# Reading a minibinder's interface with a CheW-like domain

The starting design was a helical minibinder of 92 residues, modelled against a bacterial CheW-like domain-containing protein.

Target sequence: MAQAAAKKLIFRLGEVGFVLDLACIVEVCEHIVDTVDFRKTDLDSGIVGSLLFRRTLIPVIDPTLRLELSSSTATGDKVVLVLRSSEGNWALLVDQVSGVCSSERFQPCELPPLLKQTVNRCFSQVELLDNEPMIIFEPERYYGPPSIAV

Starting binder: SYVKFYVLANKEVYKIYDKIIKLIENEPKLSKEKKEILIEALNDWVDAMSDDEVDDAYDKLFGTAEEVGIPSGSSSEFGKLVNKIYDNYKNN

Here is the predicted structure of the unmutated complex.
Amino acid sequence: MAQAAAKKLIFRLGEVGFVLDLACIVEVCEHIVDTVDFRKTDLDSGIVGSLLFRRTLIPVIDPTLRLELSSSTATGDKVVLVLRSSEGNWALLVDQVSGVCSSERFQPCELPPLLKQTVNRCFSQVELLDNEPMIIFEPERYYGPPSIAV
Amino acid sequence: SYVKFYVLANKEVYKIYDKIIKLIENEPKLSKEKKEILIEALNDWVDAMSDDEVDDAYDKLFGTAEEVGIPSGSSSEFGKLVNKIYDNYKNN
């Protein structure tokens, strides 16, 4: 049976809302940042540390590095999203999780013409939730095999 | 409002937008109310969702600038910055 309506998790980096297919998420971990080991970094990859999750050490990615965003949220107050991938689990560091919504609540949205660029970006699509633009988060842009640029 | 997306969507446009905001905010001849009116017109322009709406809001932006009293001709600093965004959009 094909389930057309998926659920999406809503998270924030600063004031910017992002949505992620819930099927990509292994766990939402609050109050776990204290266990992250920030000593092993690879800033070109966005890796800011490592986390012991279910007896496996996984990389912790700060998406604000690739996005070139500043975040005012203290690191200890952030939330960790554990995501699945073909390369194993990994952890995404976010400022806040707002909730889970059915994908049917999202409406198509395009960027305003003045804001569009012709160059590939860290995201390609935006959707509206209750008239608020949300960026569709694409995990493969942040962790996994090198993306094939078109 | 899409202003918070400017840094993510188009950093070049954001830099020019920020210069326009600072120009408006630093104008000593404008009241706070007139600054807010002009900034709203600027935001309406950058948030316009179709080519026709971009052109209409562009005209309204310059009309608002003239009404509140900031120099707004094509040789003015305001006009040059706004037209840098607009010309880039029209050339792409």
């Amino acid at each position: 049976m094909a389930q057309a309506a998926a659920k999406k998790l809503i998270f924030r980096l600063g004031e910017v809302g992002f949505v992620l297919d819930l099927a990509c998420i292994v766990e939402v971990c609050e109050h776990i940042v204290d266990t992250v080991d920030f000593r092993k970094t690879d800033l070109d990859s966005g890796i800011v540390g490592s986390l012991l999750f279910r007896r496996t050490l996984i990389p912790v990615i700060d998406p604000t590095l690739r996005l070139e965003l500043s975040s005012s949220t203290a690191t200890g107050d952030k939330v960790v999203l554990v995501l699945r991938s073909s390369e194993g689990n990994w952890a995404l560091l976010v400022d806040q999780v707002s909730g889970v919504c059915s994908s049917e609540r999202f409406q198509p949205c395009e960027l305003p013409p003045l804001l569009k660029q012709t160059v590939n970006r860290c995201f390609s699509q935006v959707e509206l939730l209750d008239n608020e633009p949300m960026i569709i988060f694409e995990p493969e842009r942040y962790y996994g095999p090198p993306s094939i640029a078109v | 409002s899409y202003v918070k997306f400017y840094v993510l969507a188009n950093k070049e446009v954001y830099k020019i937008y920020d210069k326009i905001i600072k120009l408006i905010e630093n104008e000593p001849k404008l009241s706070k109310e007139k600054k807010e009116i002009l900034i709203e017109a600027l935001n309406d322009w950058v948030d316009a969702m179709s080519d026709d709406e971009v052109d209409d809001a562009y005209d309204k932006l310059f009309g608002t600038a003239e009404e509140v009293g900031i120099p707004s001709g094509s040789s003015s600093e305001f006009g040059k910055l706004v037209n840098k965004i607009y010309d880039n959009y029209k050339n792409n």

Every structure and outcome here was computed, so a prediction, not an experiment, decided how each variant fared.

The binder's first helix lay against a largely hydrophobic patch that included target V16, F123, P133 and I135, with binder K4 and K11 forming salt bridges to target E132 and E68, respectively. Farther along the binder, W45, V46, M49, V54 and Y89 gathered around target P112, P113 and L114. Each variant was built from, and compared with, the best design so far, called the template.

## The first helix and the target's prolines

The first variant was F5E+N10K. Binder F5 had rested against target V16, P133 and I135, and binder N10 against target L115 and Q117. The variant was predicted to perform worse than the template. It could not be placed on the target with confidence, so there were no new contacts to read. Putting a charge beside hydrophobic side chains may have been costly at either position.

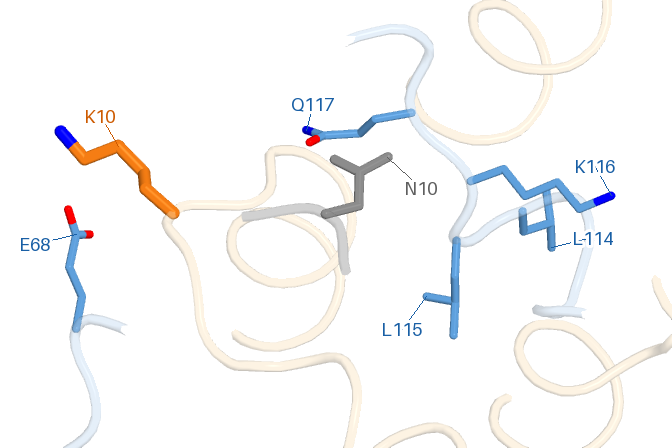
N10K, with the variant laid onto the template's pose, shows the old side chain in gray, the new one in orange and target residues, including L115 and Q117, in blue. Only one of the repeated predictions is pictured each time, with dashes for its possible hydrogen bonds; the discussion ignores those that don't recur across predictions.

D47M replaced an aspartate in the binder's third helix that had only grazed target P112. Modelling suggested that the binder gained affinity. The methionine settled against P112, probably because a flexible, nonpolar side chain suits a proline ring better than a carboxylate that prefers water. Contacts also changed elsewhere: binder Y2 left target P112 and met E132, while binder Y6 reached target C109. D47M was carried forward.

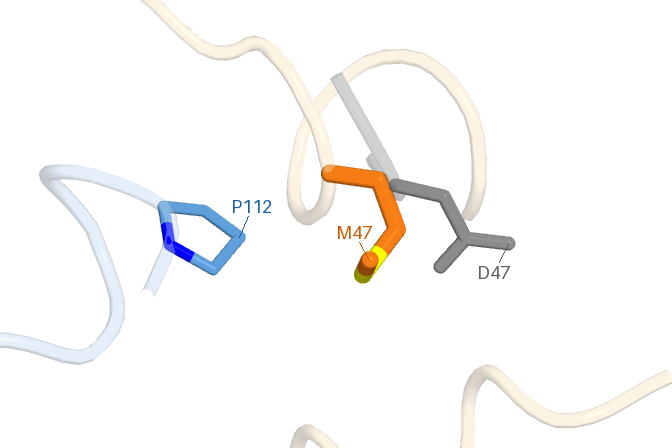
D47M is shown beside target P112.

Next came F5A+E12D. In the template, binder F5 touched target E15, V16 and P133, while binder E12, in the second helix, brushed target N120. The prediction marked this variant as probably a far better binder. A5 kept only the contact with target P133, and D12 made glancing contact with target T118 and N120. Removing the bulky ring may have let the first helix sit more comfortably, although the two substitutions were not tested separately. Both entered the template.

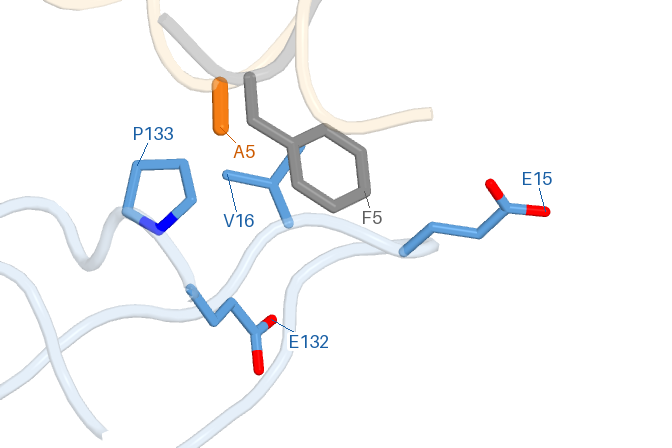
F5A is shown with target E15, V16, E132 and P133.

## The hydrophobic patch and its rim

L8K+I70L changed a first-helix leucine that lay against target V16, L69 and I135, along with a loop isoleucine that had no consistent contact with the target. This variant was predicted to perform far worse than the template, and no reliable pose emerged. The likelier cause was L8K, since burying a lysine among hydrocarbons strips water from its charge, but a contribution from I70L could not be excluded.

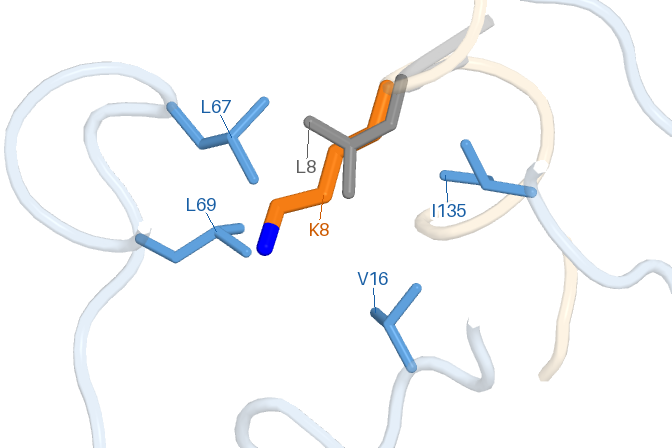
L8K, with the variant laid onto the template's pose, is shown among target V16, L67, L69 and I135.

K4Y+V7L also altered the first helix, where binder K4 leaned on target V16 and binder V7 on target L115. In the model, the binder lost affinity. Both new side chains only skimmed those partners, even as binder Y6 picked up target P112 and binder V46 picked up target L115. Larger side chains apparently did not mean a closer fit, and the template stayed as it was.

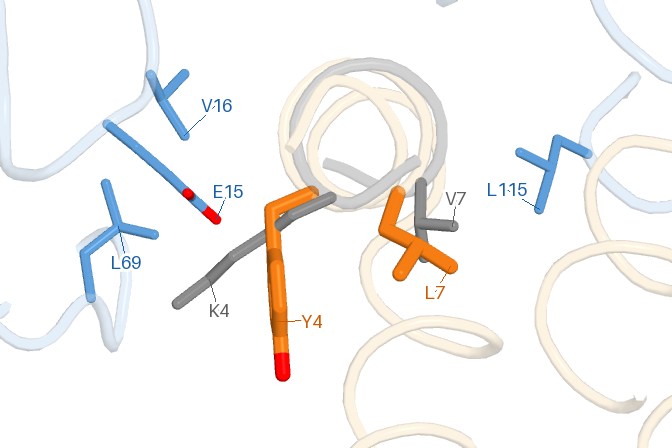
K4Y and V7L are shown with target E15, V16, L69 and L115.

K11R changed a second-helix lysine that by now had no lasting contact with the target. It was predicted to be a roughly neutral change. The arginine lay against target R66 and L67, hydrogen-bonded to the backbone of R66 and formed a salt bridge with target E68. Those gains may have been offset by the nearby positive charge of R66, or by the cost of pinning down a flexible side chain. The template kept its lysine.

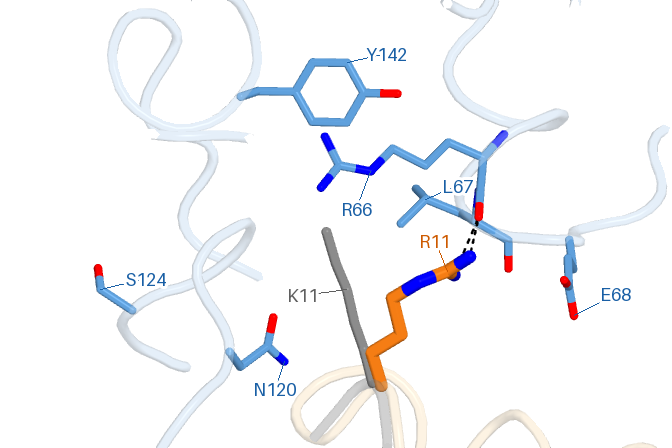
K11R is shown with target residues including R66, L67 and E68.

## The binder's loops

S50Y replaced a serine in the loop after the binder's third helix, where it had lightly touched target P113. The variant's predicted performance was far worse than the template's. The binder adopted a different pose, with the tyrosine against target R39. One reading is that the original arrangement had no room for a large ring here.

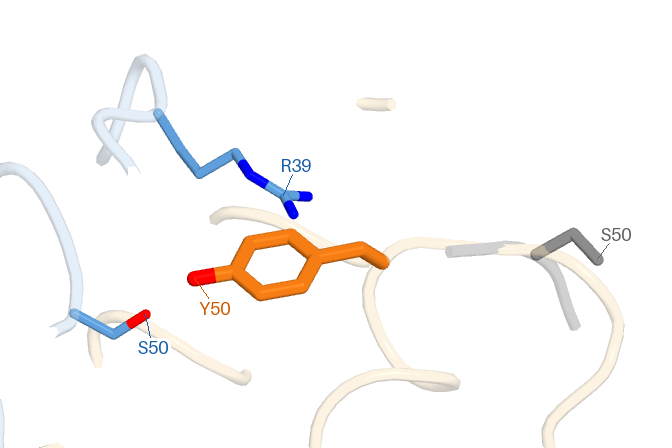
Binder S50Y, with the old binder laid onto the new pose, is shown with the target's R39 and its own S50.

Y2M+N10Y changed loop residues on either side of the first helix. Binder Y2 had covered target E132 and P133, while binder N10 touched target L115 and F123 and hydrogen-bonded to the L115 backbone. Modelling suggested a large loss of affinity. M2 held on to P133 alone, and Y10 met target L111, L115 and T118 without the hydrogen bond. Binder A9 also lost target L111. Either the missing ring at position 2 or the loss of a compact polar group at position 10 could have been responsible.

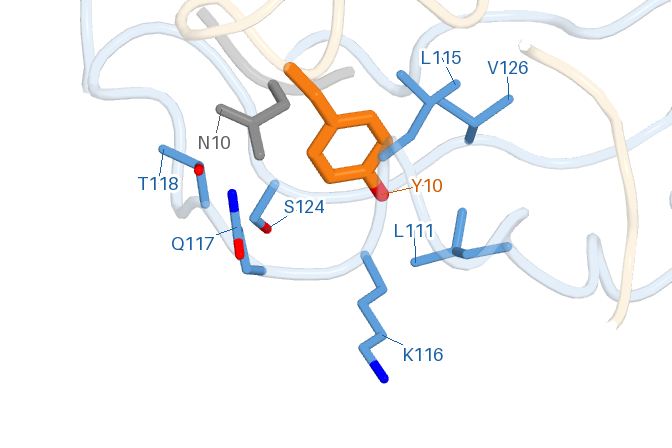
N10Y is shown with target residues including L111, L115 and T118.

N10F+D12L replaced the same asparagine together with binder D12, which had sat at the fringe of target T118 and N120. The computed verdict was probably a far worse binder. F10 lay against target L114 and L115, and L12 against target L67 and F123. However, the pose shifted, the hydrogen bond from position 10 disappeared, and binder A9 and M47 lost target L111 and P112, respectively. The new hydrophobic contacts seemed to come at the expense of the existing fit.

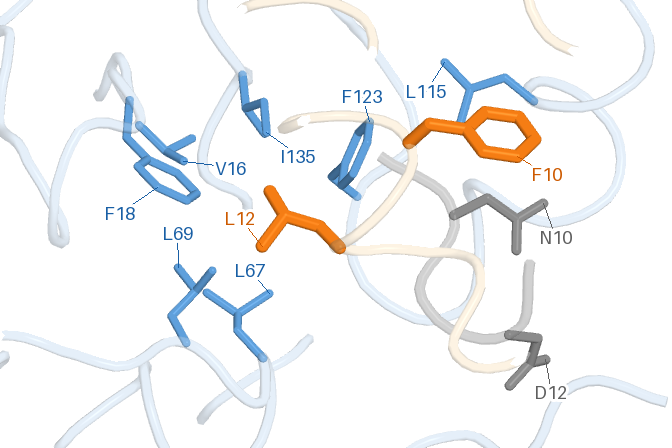
N10F and D12L, with the old binder laid onto the new pose, are shown with target residues including L67, L115 and F123.

N10W+W45Y paired another replacement of binder N10, the partner of target L115 and F123, with a change to the third-helix tryptophan that rested on target L114. The variant was predicted to fare far worse than the template, and its placement was uncertain. Trouble fitting a ring at position 10 would agree with the tyrosine and phenylalanine variants, though each of these carried a second substitution. None of these loop variants was kept.

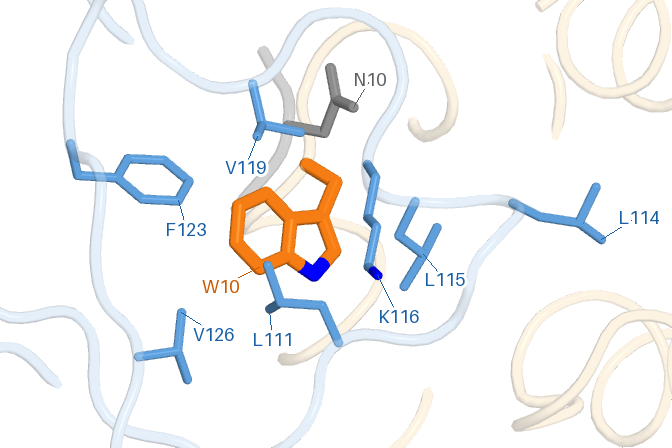
N10W is shown with target residues including L111, L114, L115 and F123.

## Around target P112 and P133

M47G removed the binder methionine side chain that lay on target P112. Modelling indicated that affinity fell sharply. The glycine hardly reached the proline, and new contacts elsewhere, including binder Y6 with that same residue, did not compensate. Together with D47M, this pointed to the value of nonpolar packing at position 47, although glycine may also have loosened the third helix. The methionine stayed.

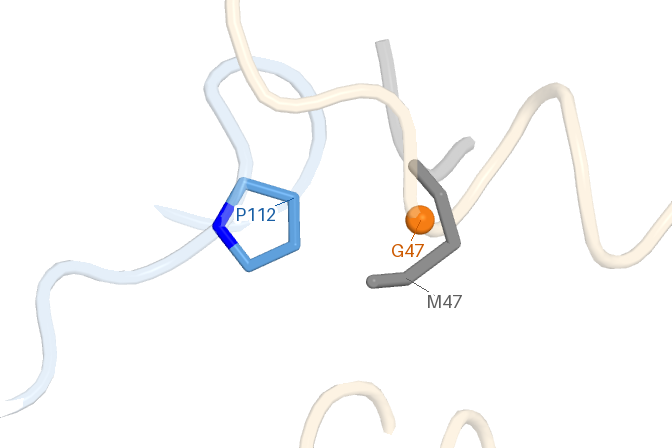
M47G is shown beside target P112.

Y6R+L8I returned to the first helix, where binder Y6 touched target C109 and P133, and binder L8 touched target V16, L69 and I135. The prediction pointed to a far worse binder. R6 found no stable partner and I8 retained only I135, though binder K15 gained a salt bridge to target E68. Arginine may have been a poor stand-in for a ring on this nonpolar surface, and isoleucine, which branches closer to the backbone, may have lacked leucine's reach. Neither was kept.

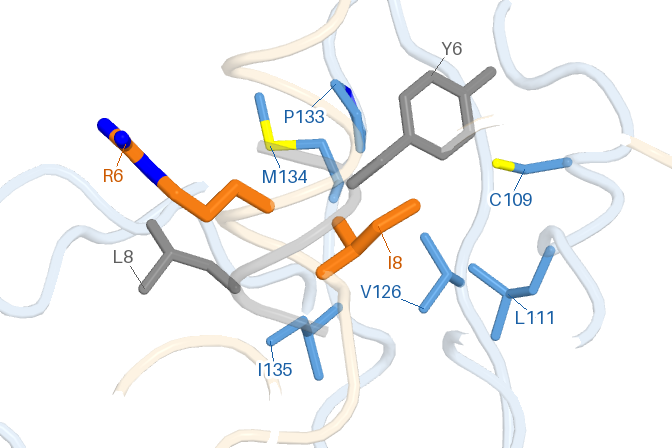
Y6R and L8I, with the old binder laid onto the new pose, are shown with target residues including C109, P133 and I135.

A9P+D12E changed the turn after the first helix and restored the original glutamate at position 12. Binder A9 had touched target L111 and shared a backbone-to-backbone hydrogen bond with target S124, while binder D12 just brushed target T118 and N120. The variant was predicted to perform better than the template.

P9 nestled against target F123, V126 and I135, whereas E12 made no consistent contact. Binder L8 gained target F123, binder K11 reached target N120, and binder N92 hydrogen-bonded to target Q117, while binder N10 let go of target L115. Proline's nonpolar ring and restricted backbone plausibly outweighed the lost hydrogen bonds, though its effect was not isolated. Both substitutions were carried forward.

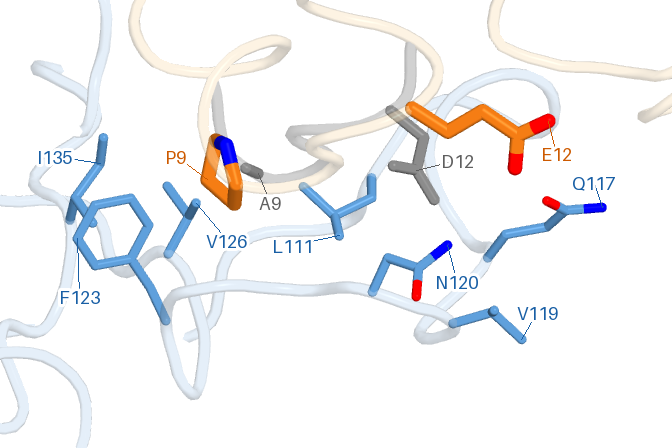
A9P and D12E are shown with target residues including N120, F123, V126 and I135.

Y6V+D51L replaced the binder tyrosine that now spanned target C109, L111 and P133, plus a fourth-helix aspartate that grazed target P113. Modelling suggested that the binder lost much of its affinity. V6 touched target P112 and P133 but neither C109 nor L111, and L51 still only grazed P113. Binder Y2, K11 and Y14 also lost interactions. As with Y6R, the result was consistent with a need for a broad ring at position 6, and the template was unchanged.

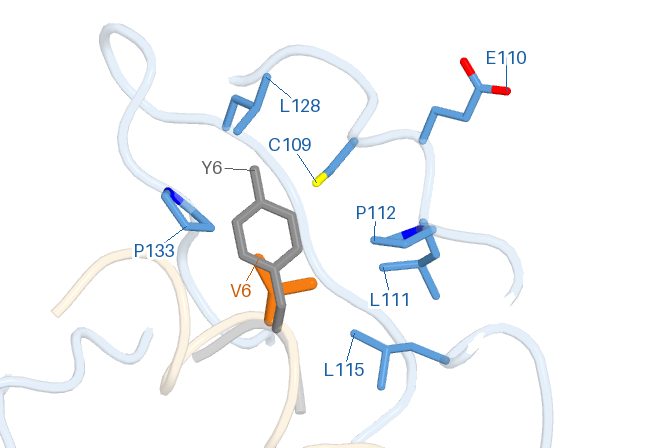
Y6V is shown with target residues including C109, L111, P112 and P133.

## The contacts with target P133 and L115

In Y2E+V13I, the outgoing tyrosine had lain against target E132 and P133, and the second-helix valine against target L115. The variant was computed to be probably a far worse binder. With no trustworthy pose, contacts could not explain why. Position 2 had again lost its ring, and a glutamate there might also have been repelled by target E132, while isoleucine might have crowded L115.

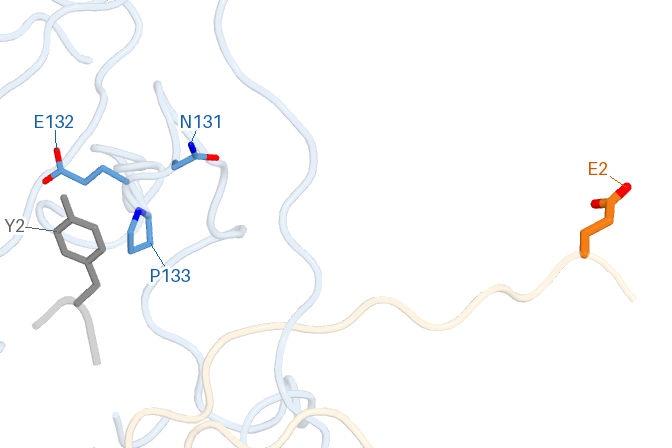
Y2E, with the variant laid onto the template's pose, is shown with target N131, E132 and P133.

A5F+V13L put phenylalanine back where binder A5 touched target P133, and again changed the valine beside target L115. This variant was predicted to perform far worse than the template, and it could not be positioned reliably. Crowding at position 5 would fit the earlier gain with F5A+E12D, but both variants that enlarged V13 also did poorly, so the cause remained open. Neither of them entered the template.

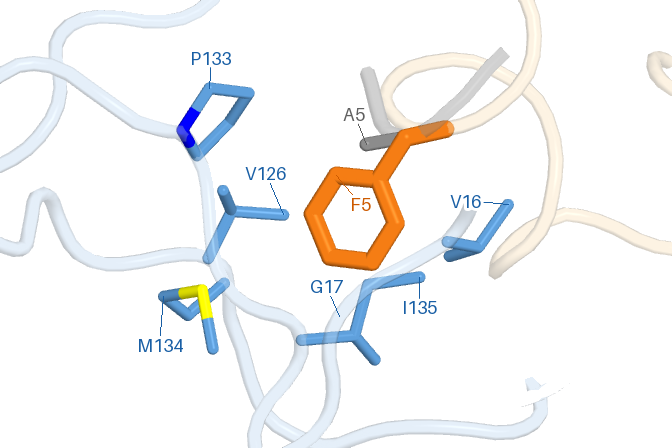
A5F, with the variant laid onto the template's pose, is shown with target residues including V16, P133 and I135.

## The whole interface

The best design overall was the template that emerged from A9P+D12E. Because position 12 had returned to glutamate, it differed from the start only by F5A+A9P+D47M. It was predicted to bind far better than the starting design, and its interface was modelled with confidence.

Final binder: SYVKAYVLPNKEVYKIYDKIIKLIENEPKLSKEKKEILIEALNDWVMAMSDDEVDDAYDKLFGTAEEVGIPSGSSSEFGKLVNKIYDNYKNN

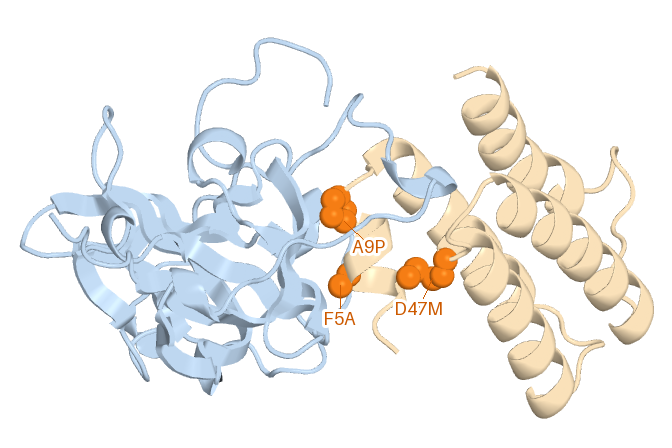
The final complex is shown with the target in pale blue, the binder in pale orange and the side chains that differ from the start as orange spheres.

The predictions favored closely fitted nonpolar side chains on two neighboring surfaces. On the patch around target F123, P133 and I135, that meant a small alanine at binder position 5, leucine at 8 and proline at 9, with tyrosines at 2 and 6 covering P133 and its surroundings. Along target P112 to L115, it meant methionine at binder position 47, supported by valines at 7 and 13 and by binder W45, M49, V54 and Y89. At the rim, they favored a compact polar residue at binder position 10, where asparagine ended up hydrogen-bonded to the backbone of target Q117.

The predictions disfavored charged residues at binder positions 2, 5, 6 and 8, large rings at 5, 10 and 50, and glycine or aspartate at 47. The evidence was cleanest for positions 47 and 50, which were changed alone, while the other preferences were inferred from paired substitutions. Extra contacts were no advantage in themselves: the favored side chains filled the available space without pushing the binder out of its seat.